Fitting a nanobody to a SPOR domain

The surface this nanobody covers is a patch of beta strands, with loops and parts of helices along its borders. It belongs to a SPOR domain-containing protein from Comamonadaceae. Nothing here is measured in a lab: every structure and every outcome is a computed prediction.

The target: MDEAAKAQALLDGKDVSAATPAVEGRFVVQVGAFSDAGKAREARLKVERAGLKTYTQVVETKDGRRTRVRVGPFADRAGADEAVAKLKKLDMSAAVLVL

The starting nanobody: QVQLVESVGGLVQPGDSLRLSCAASGPTFSKYYMAWFRQVPGKEREFVSHISRQGYEMYADSVEGRFTISRDSAKRTVYLQMNTLAPEDTAAYYCAATRRFVGSPLRAKNYDSWGQGTLVTVSS

The two are predicted to dock like this:
């Protein structure tokens, strides 16, 4: 387990089991930042059926909650690009983000 | 191609909210990926927000938590709700669309239909 990421999430009072990536890396692939939790769940299911593990980050804003659905992190761009290619086959837009 | 028409922007004060709309005309609205970009004179167009044909949203870091993109298929319209506006949000805002996604949704070059833009000014 990634103890540093778990420690940070625990200090923030968040559930760490689904939100904390285990692999260090500077690249993530974001599928979306959803205001609708149902749509976030739909996106996660679609991506995971394609063999990619997802994680979420919940962002509390004045306008309500946002759920980011992400794949990764990846140590290099090539790993992220492979994930994007799989997402394109699912007719999904996806963006590579550098952390 | 789809024709896109943005609503009238405006002059607002810091902290204000403004809602932009982009009406799409043409067939098959439900098949378009939609986005908002903005441009300050002398700079390239900057990604603001994207919504997939499935309704999956994306945001630039600078606006996430303040702006919300949505779409209404019955009205063939995409919206950008802009809250907590700041002077750095001053720009011409453009609606963009594509039916076929060949690259990153964050890149303006990957959208083939564009509105004429609308000016949003946040005074200091």
């Amino acid at each position: 387990m990634d103890e540093a990421a778990k420690a940070q999430a625990l200090l923030d009072g968040k559930d760490v089991s689904a939100a904390t990536p285990a692999v260090e890396g500077r690249f993530v692939v974001q599928v979306g930042a959803f205001s609708d939790a149902g749509k976030a769940r739909e996106a996660r299911l679609k991506v995971e059926r394609a063999g990619l593990k997802t994680y979420t980050q919940v962002v509390e804003t004045k306008d309500g909650r946002r759920t980011r659905v992400r794949v990764g992190p990846f140590a290099d761009r090539a790993g992220a690009d492979e994930a994007v290619a799989k997402l394109k086959k699912l007719d999904m837009s996806a963006a590579v983000l550098v952390l | 191609q789809v024709q896109l028409v943005e609503s009238v922007g405006g002059l607002v004060q810091p902290g204000d909210s403004l809602r932009l709309s982009c009406a799409a005309s043409g067939p098959t609205f439900s098949k378009y990926y939609m986005a908002w970009f903005r441009q300050v004179p002398g700079k390239e167009r900057e990604f603001v927000s994207h919504i997939s044909r499935q309704g999956y949203e994306m945001y630039a870091d600078s606006v996430e938590g303040r702006f919300t993109i949505s779409r209404d298929s019955a009205k063939r319209t995409v919206y950008l709700q802009m809250n907590t506006l700041a002077p750095e949000d001053t720009a011409a805002y453009y609606c963009a669309a594509t039916r076929r996604f060949v690259g990153s949704p964050l890149r303006a070059k990957n959208y083939d239909s564009w509105g004429q833009g609308t000016l949003v000014t946040v005074s200091s």

Numbering runs sequentially along each chain rather than following an antibody scheme. Each mutant is built on the best design so far, the incumbent, and compared with it. Mutations are always in the binder, and target residues are marked as such.

V102, in CDR3, hydrogen-bonds through its backbone to target K88. Does V102E outperform the starting design? No, it is predicted to be on par. The glutamate makes a salt bridge with that lysine in place of the backbone bond, apparently an even trade, so the starting design stays.

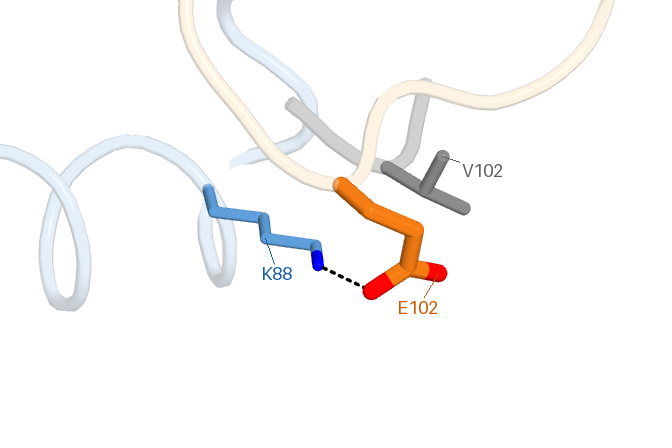
V102E beside target K88, with the old side chain in gray, the new one in orange and the target in blue. Dashes in these pictures mark polar contacts in a single prediction; the description keeps to bonds found in a majority of the models.

In CDR2, S52 grazes target S93, and Q54 hydrogen-bonds to the backbone of target D91. Does S52Y/Q54M make a better or a worse binder? A far worse one, by prediction. The mutant has no reliable placement on the target. Crowding by tyrosine and the loss of glutamine's polar tip are both plausible causes.

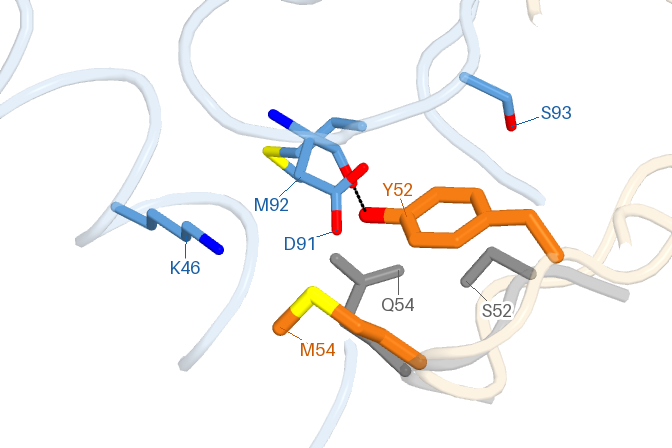
S52Y/Q54M, with target K46, D91, M92 and S93.

R53 forms a salt bridge with target D91. If only improvements are worth keeping, does R53T qualify? It doesn't; predicted binding goes down. Threonine hardly reaches the aspartate, which suggests that arginine's length and charge matter here.

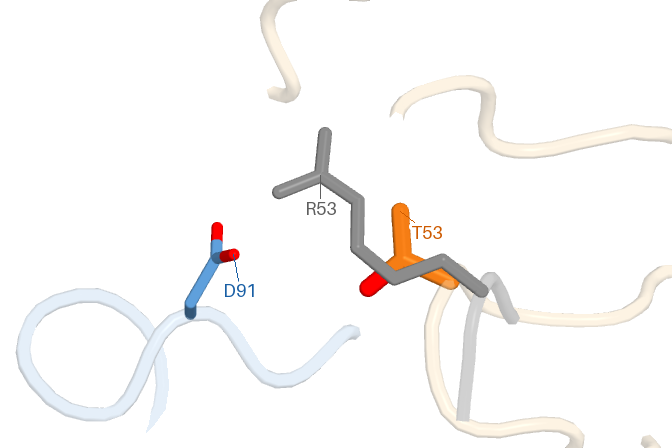
R53T beside target D91.

In CDR3, G103 brushes target K88, while L106 rests on target A95. What's the verdict on G103Y/L106E? Unfavorable: weaker modelled binding, with no dependable pose. One mutation adds bulk and the other puts a charge at a nonpolar contact, and either could be responsible.

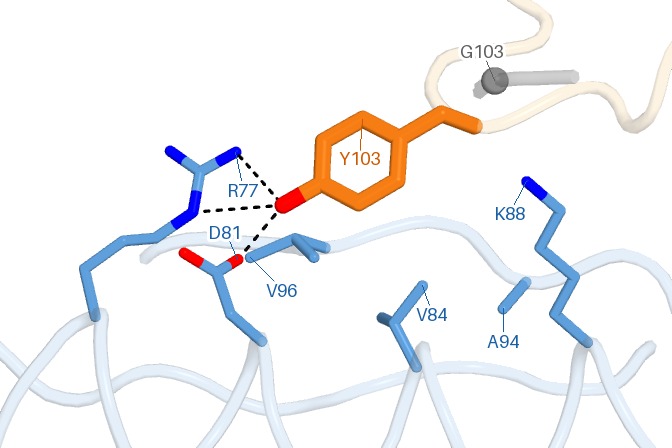
G103Y, with target R77, D81, V84, K88, A94 and V96.

M58, in CDR2, lies against target V31, A94 and A95. Should we worry that M58L will wreck binding? No, it is expected to enhance it. Leucine packs against target Q30 instead, and the binder's Y56 picks up target V31. A compact, branched side chain may settle better on these strands, though the contacts alone don't explain the gain. M58L joins the incumbent.

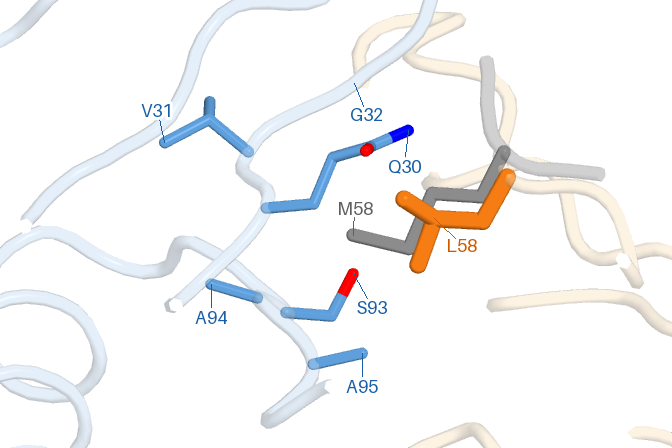
M58L among target Q30, V31, G32, S93, A94 and A95.

Y33, in CDR1, hydrogen-bonds to target D91 and leans on target S93. P105, in CDR3, covers target S93 through A95. What does Y33I/P105L do to affinity? Predicted affinity falls sharply, and no credible pose emerges. Both sides of the contact around target S93 change at once, so neither mutation can be singled out.

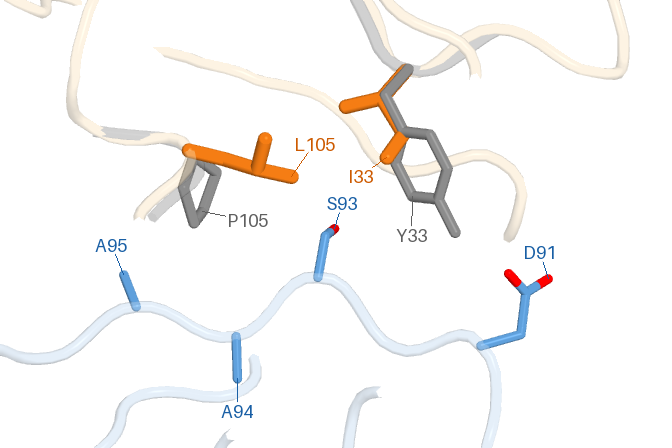
Y33I/P105L laid onto the earlier design's pose, with target D91, S93, A94 and A95.

Y56, in CDR2, nestles among target V31, F34, A43 and M92, while Y33 holds target D91 and S93. Does Y33H/Y56M beat the incumbent? No, it is predicted to fall far short, and its position on the target is uncertain. Methionine may fill that hydrophobic patch poorly, or histidine may be a poor substitute at 33.

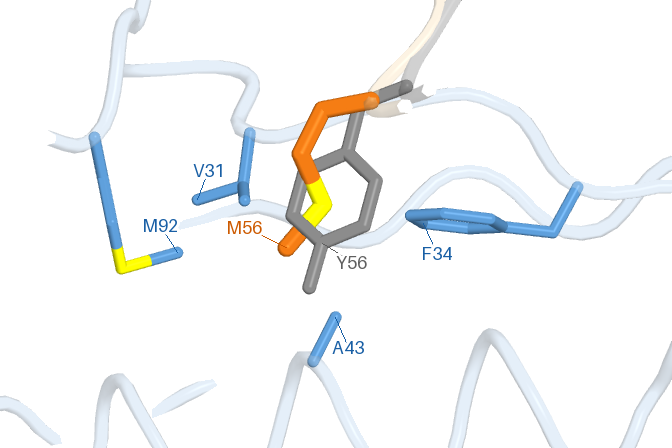
Y56M, with target V31, F34, A43 and M92.

Is the binder better or worse with Y56S/P105Y, which alters that same patch and the proline over target S93 through A95? Much worse in the prediction, again without a trustworthy pose. Serine would leave the hydrophobic patch largely uncovered, but tyrosine might also be too large at 105.

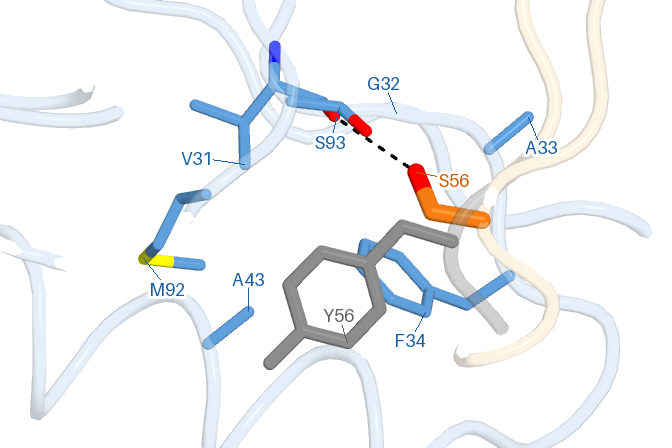
Y56S, with target V31, G32, A33, F34, A43, M92 and S93.

F101, in CDR3, packs against target S93 and makes a backbone hydrogen bond to target K88. Does F101S earn a place? It doesn't; computed binding drops. Serine only skims target K88, D91 and M92, so a large side chain seems necessary to bridge the gap.

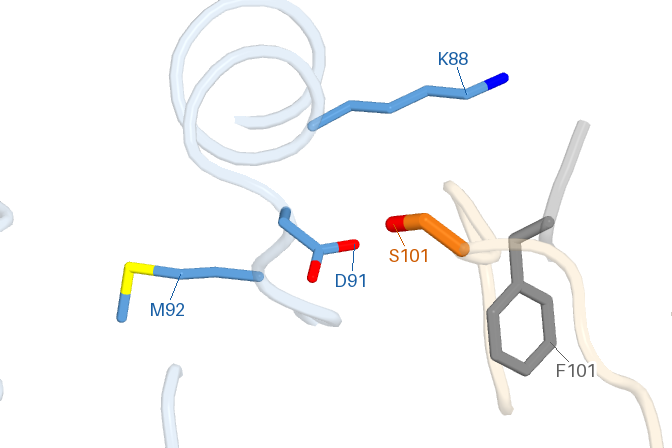
F101S, with the old binder laid onto the new pose, near target K88, D91 and M92.

E57 pairs backbone to backbone with target A33 and forms a salt bridge with target R66. What's the verdict on E57N? Unfavorable: binding is predicted to weaken. The backbone pairing survives but the salt bridge goes, pointing to the negative charge as this side chain's contribution.

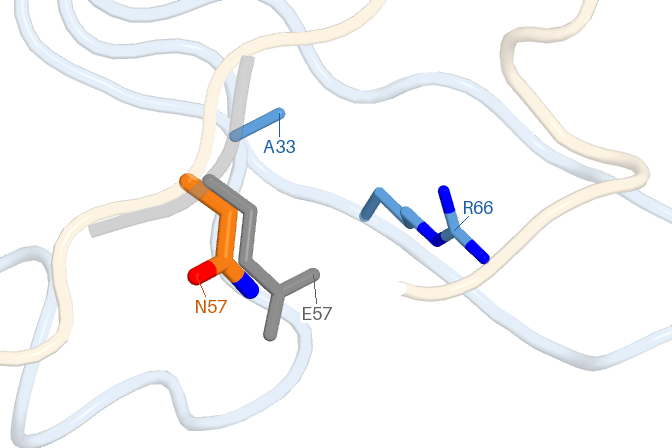
E57N beside target A33 and R66.

Y33 offers its hydroxyl and ring to target D91 and S93. Is Y33A cause for worry? Yes, modelled binding worsens greatly. Alanine keeps no lasting contact, and extra packing by the binder's L58 and F101 doesn't compensate. Something in the tyrosine evidently matters, but this mutant removes ring and hydroxyl together.

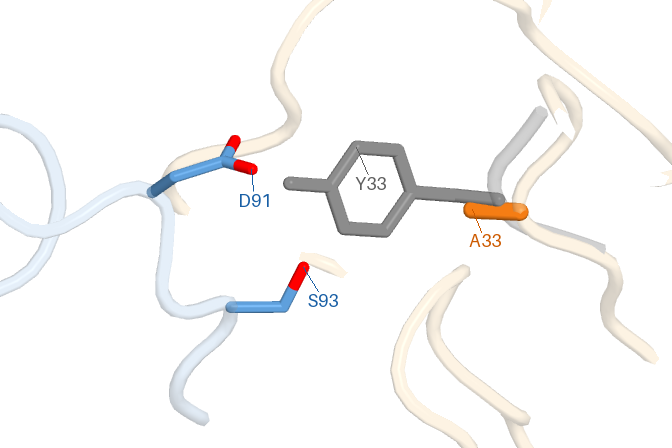
Y33A, with target D91 and S93.

Y59 lies against target A33 and R66. How does Y59S affect affinity? Computed affinity decreases. Serine makes no stable contact, probably because it lacks the broad face that an aromatic ring can lay along an arginine.

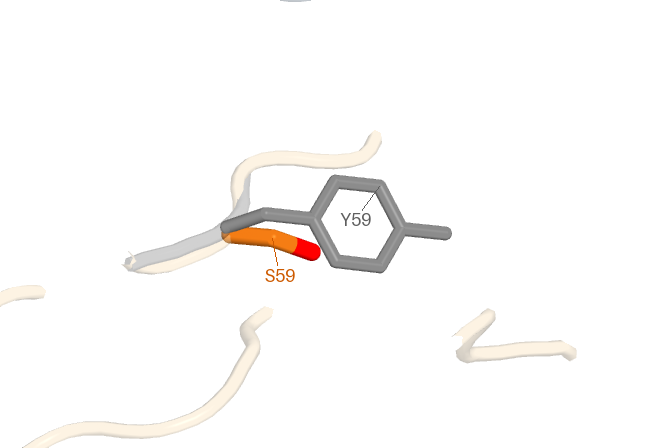
Y59S, with the old binder laid onto the new pose and no target residue near enough to draw.

L58 sits against target Q30. Does L58R outperform the incumbent? No, it is predicted to do far worse, and no convincing pose is found. A long, charged side chain is probably hard to accommodate among the small nonpolar residues of these target strands.

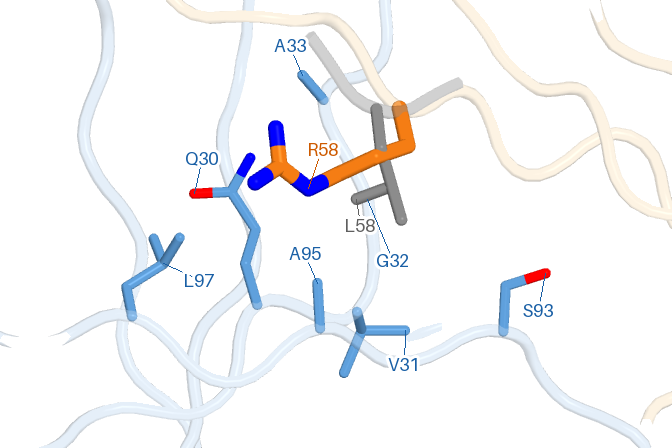
L58R among target Q30, V31, G32, A33, S93, A95 and L97.

Does replacing that same leucine on target Q30 with tyrosine, L58Y, give a better or a worse binder? A far worse one, as modelled. The tyrosine looks busy, hydrogen-bonding to the backbone of target V31, S93 and A94 and packing on target V31, G32 and S93. But the binder's Y33 loses its packing on target S93, and its Y56 loses target V31. The ring seems to make room for itself at its neighbors' expense.

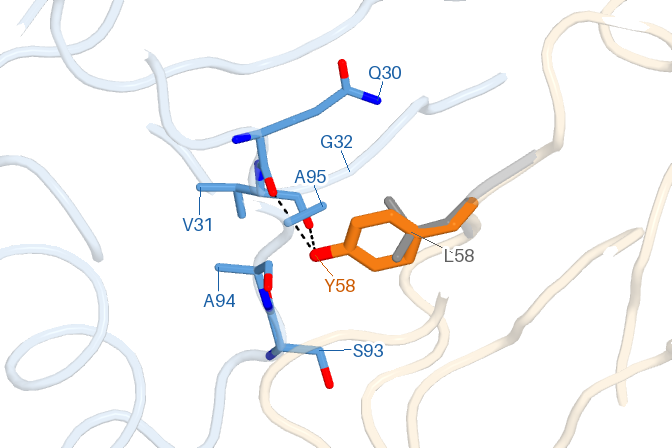
L58Y, with the old binder laid onto the new pose, among target Q30, V31, G32, S93, A94 and A95.

Y33 hydrogen-bonds to target D91 and rests on target S93. Does Y33F qualify as an improvement? It does; predicted binding goes up. Phenylalanine gives up the hydrogen bonds and keeps the packing. Set beside Y33A, this suggests that the ring is what counts, and the hydroxyl may not repay the cost of shedding its water. Y33F is carried forward with M58L.

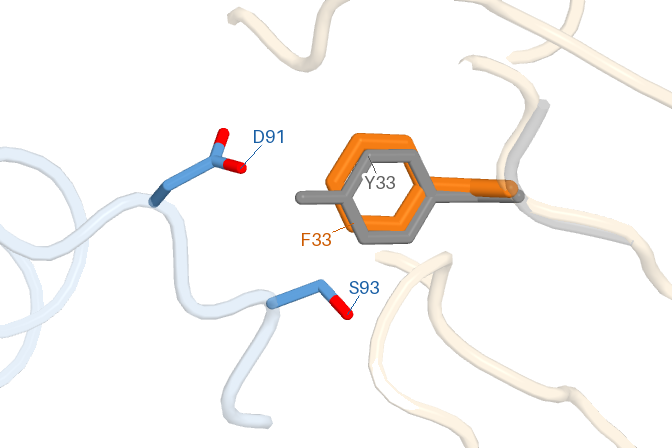
Y33F, with target D91 and S93.

S104, in CDR3, has no persistent contact with the target. What's the verdict on S104Q? Unfavorable: weaker predicted binding. Glutamine merely brushes target R77, D81, A94 and V96. It may add bulk without finding a partner, though these contacts offer no clear cause.

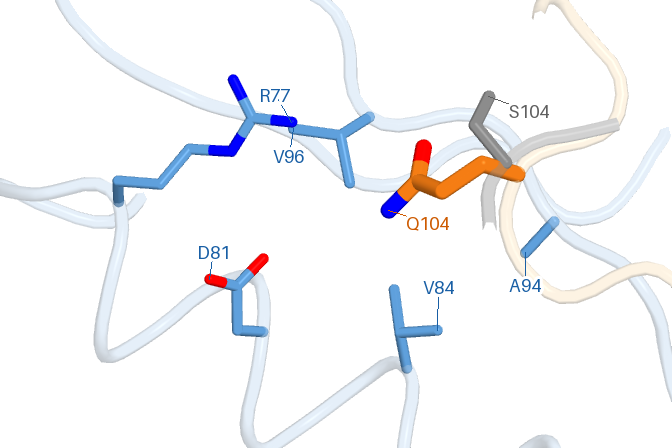
S104Q, with target R77, D81, V84, A94 and V96.

In the incumbent, F101 touches target S93, and P105 touches target A94 and A95. Should we fear for binding with F101Y/P105V? No, it is expected to improve greatly. Y101 packs against target K88, S93 and A94, with hydrogen bonds to K88 and to the backbone of M92 and A94. V105 covers target S93 through A95 and pairs backbone to backbone with A94. Tyrosine brings a hydroxyl and valine brings the backbone NH that proline lacks, so both could help, and the credit can't be divided. Both enter the incumbent.

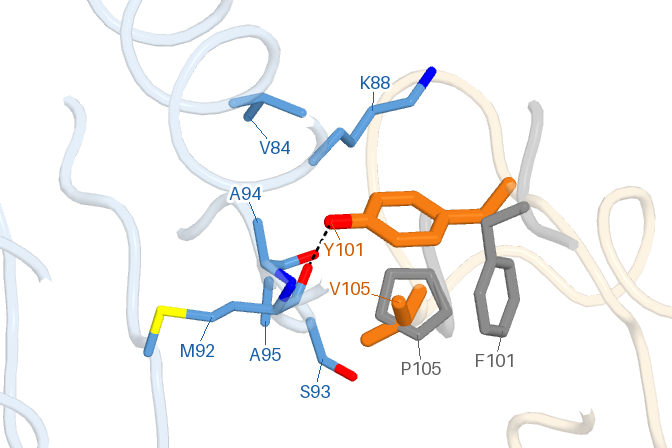
F101Y/P105V, with target V84, K88, M92, S93, A94 and A95.

S52 makes only glancing contact with target S93. What does S52P do to affinity? Predicted affinity drops steeply. Proline touches that serine just as lightly, but the binder's E57 loses its backbone pairing with target A33, Q54 its bond to the backbone of target D91, and Y56 its packing on target V31. Proline probably distorts CDR2, and new contacts by Y56 and L58 don't make up for it.

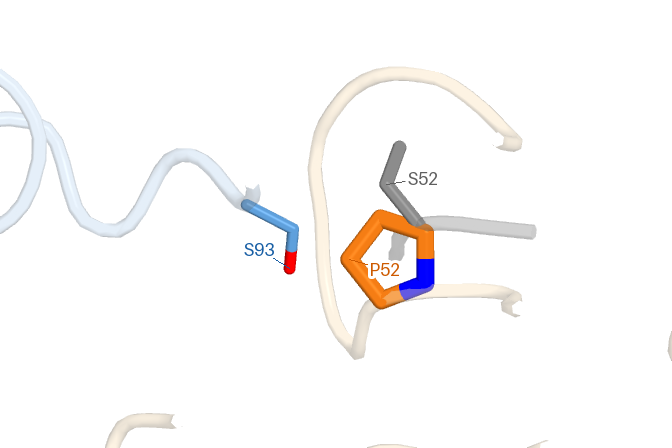
S52P beside target S93.

The best design overall is Y33F/M58L/F101Y/P105V, which has a confidently modelled interface and is predicted to bind far better than the start.

Its sequence: QVQLVESVGGLVQPGDSLRLSCAASGPTFSKYFMAWFRQVPGKEREFVSHISRQGYELYADSVEGRFTISRDSAKRTVYLQMNTLAPEDTAAYYCAATRRYVGSVLRAKNYDSWGQGTLVTVSS

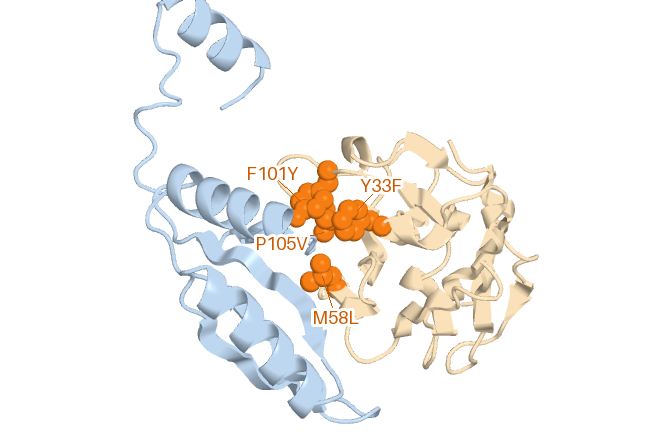
The final complex, with the target in pale blue, the binder in pale orange and the side chains that differ from the start as orange spheres.

For this target, the predictions favor a binder that grips the stretch from K88 to A95 and pairs with exposed backbone at A33 and A94. On the binder, that means a phenylalanine ring at 33, a compact hydrophobic leucine at 58, and tyrosine at 101 together with valine at 105. Y59 is worth keeping against target R66. So, probably, is Y56 on the hydrophobic patch, although it is only ever changed alongside other residues.

Around that core, the predictions favor matched charges, with the binder's R53 facing target D91 and its E57 facing target R66. They disfavor tiny side chains at 33, 59 and 101, arginine or tyrosine at 58, glutamine at 104 and proline at 52. An added salt bridge or hydrogen bond is no guarantee of a predicted gain, especially when the residue making it disturbs its neighbors.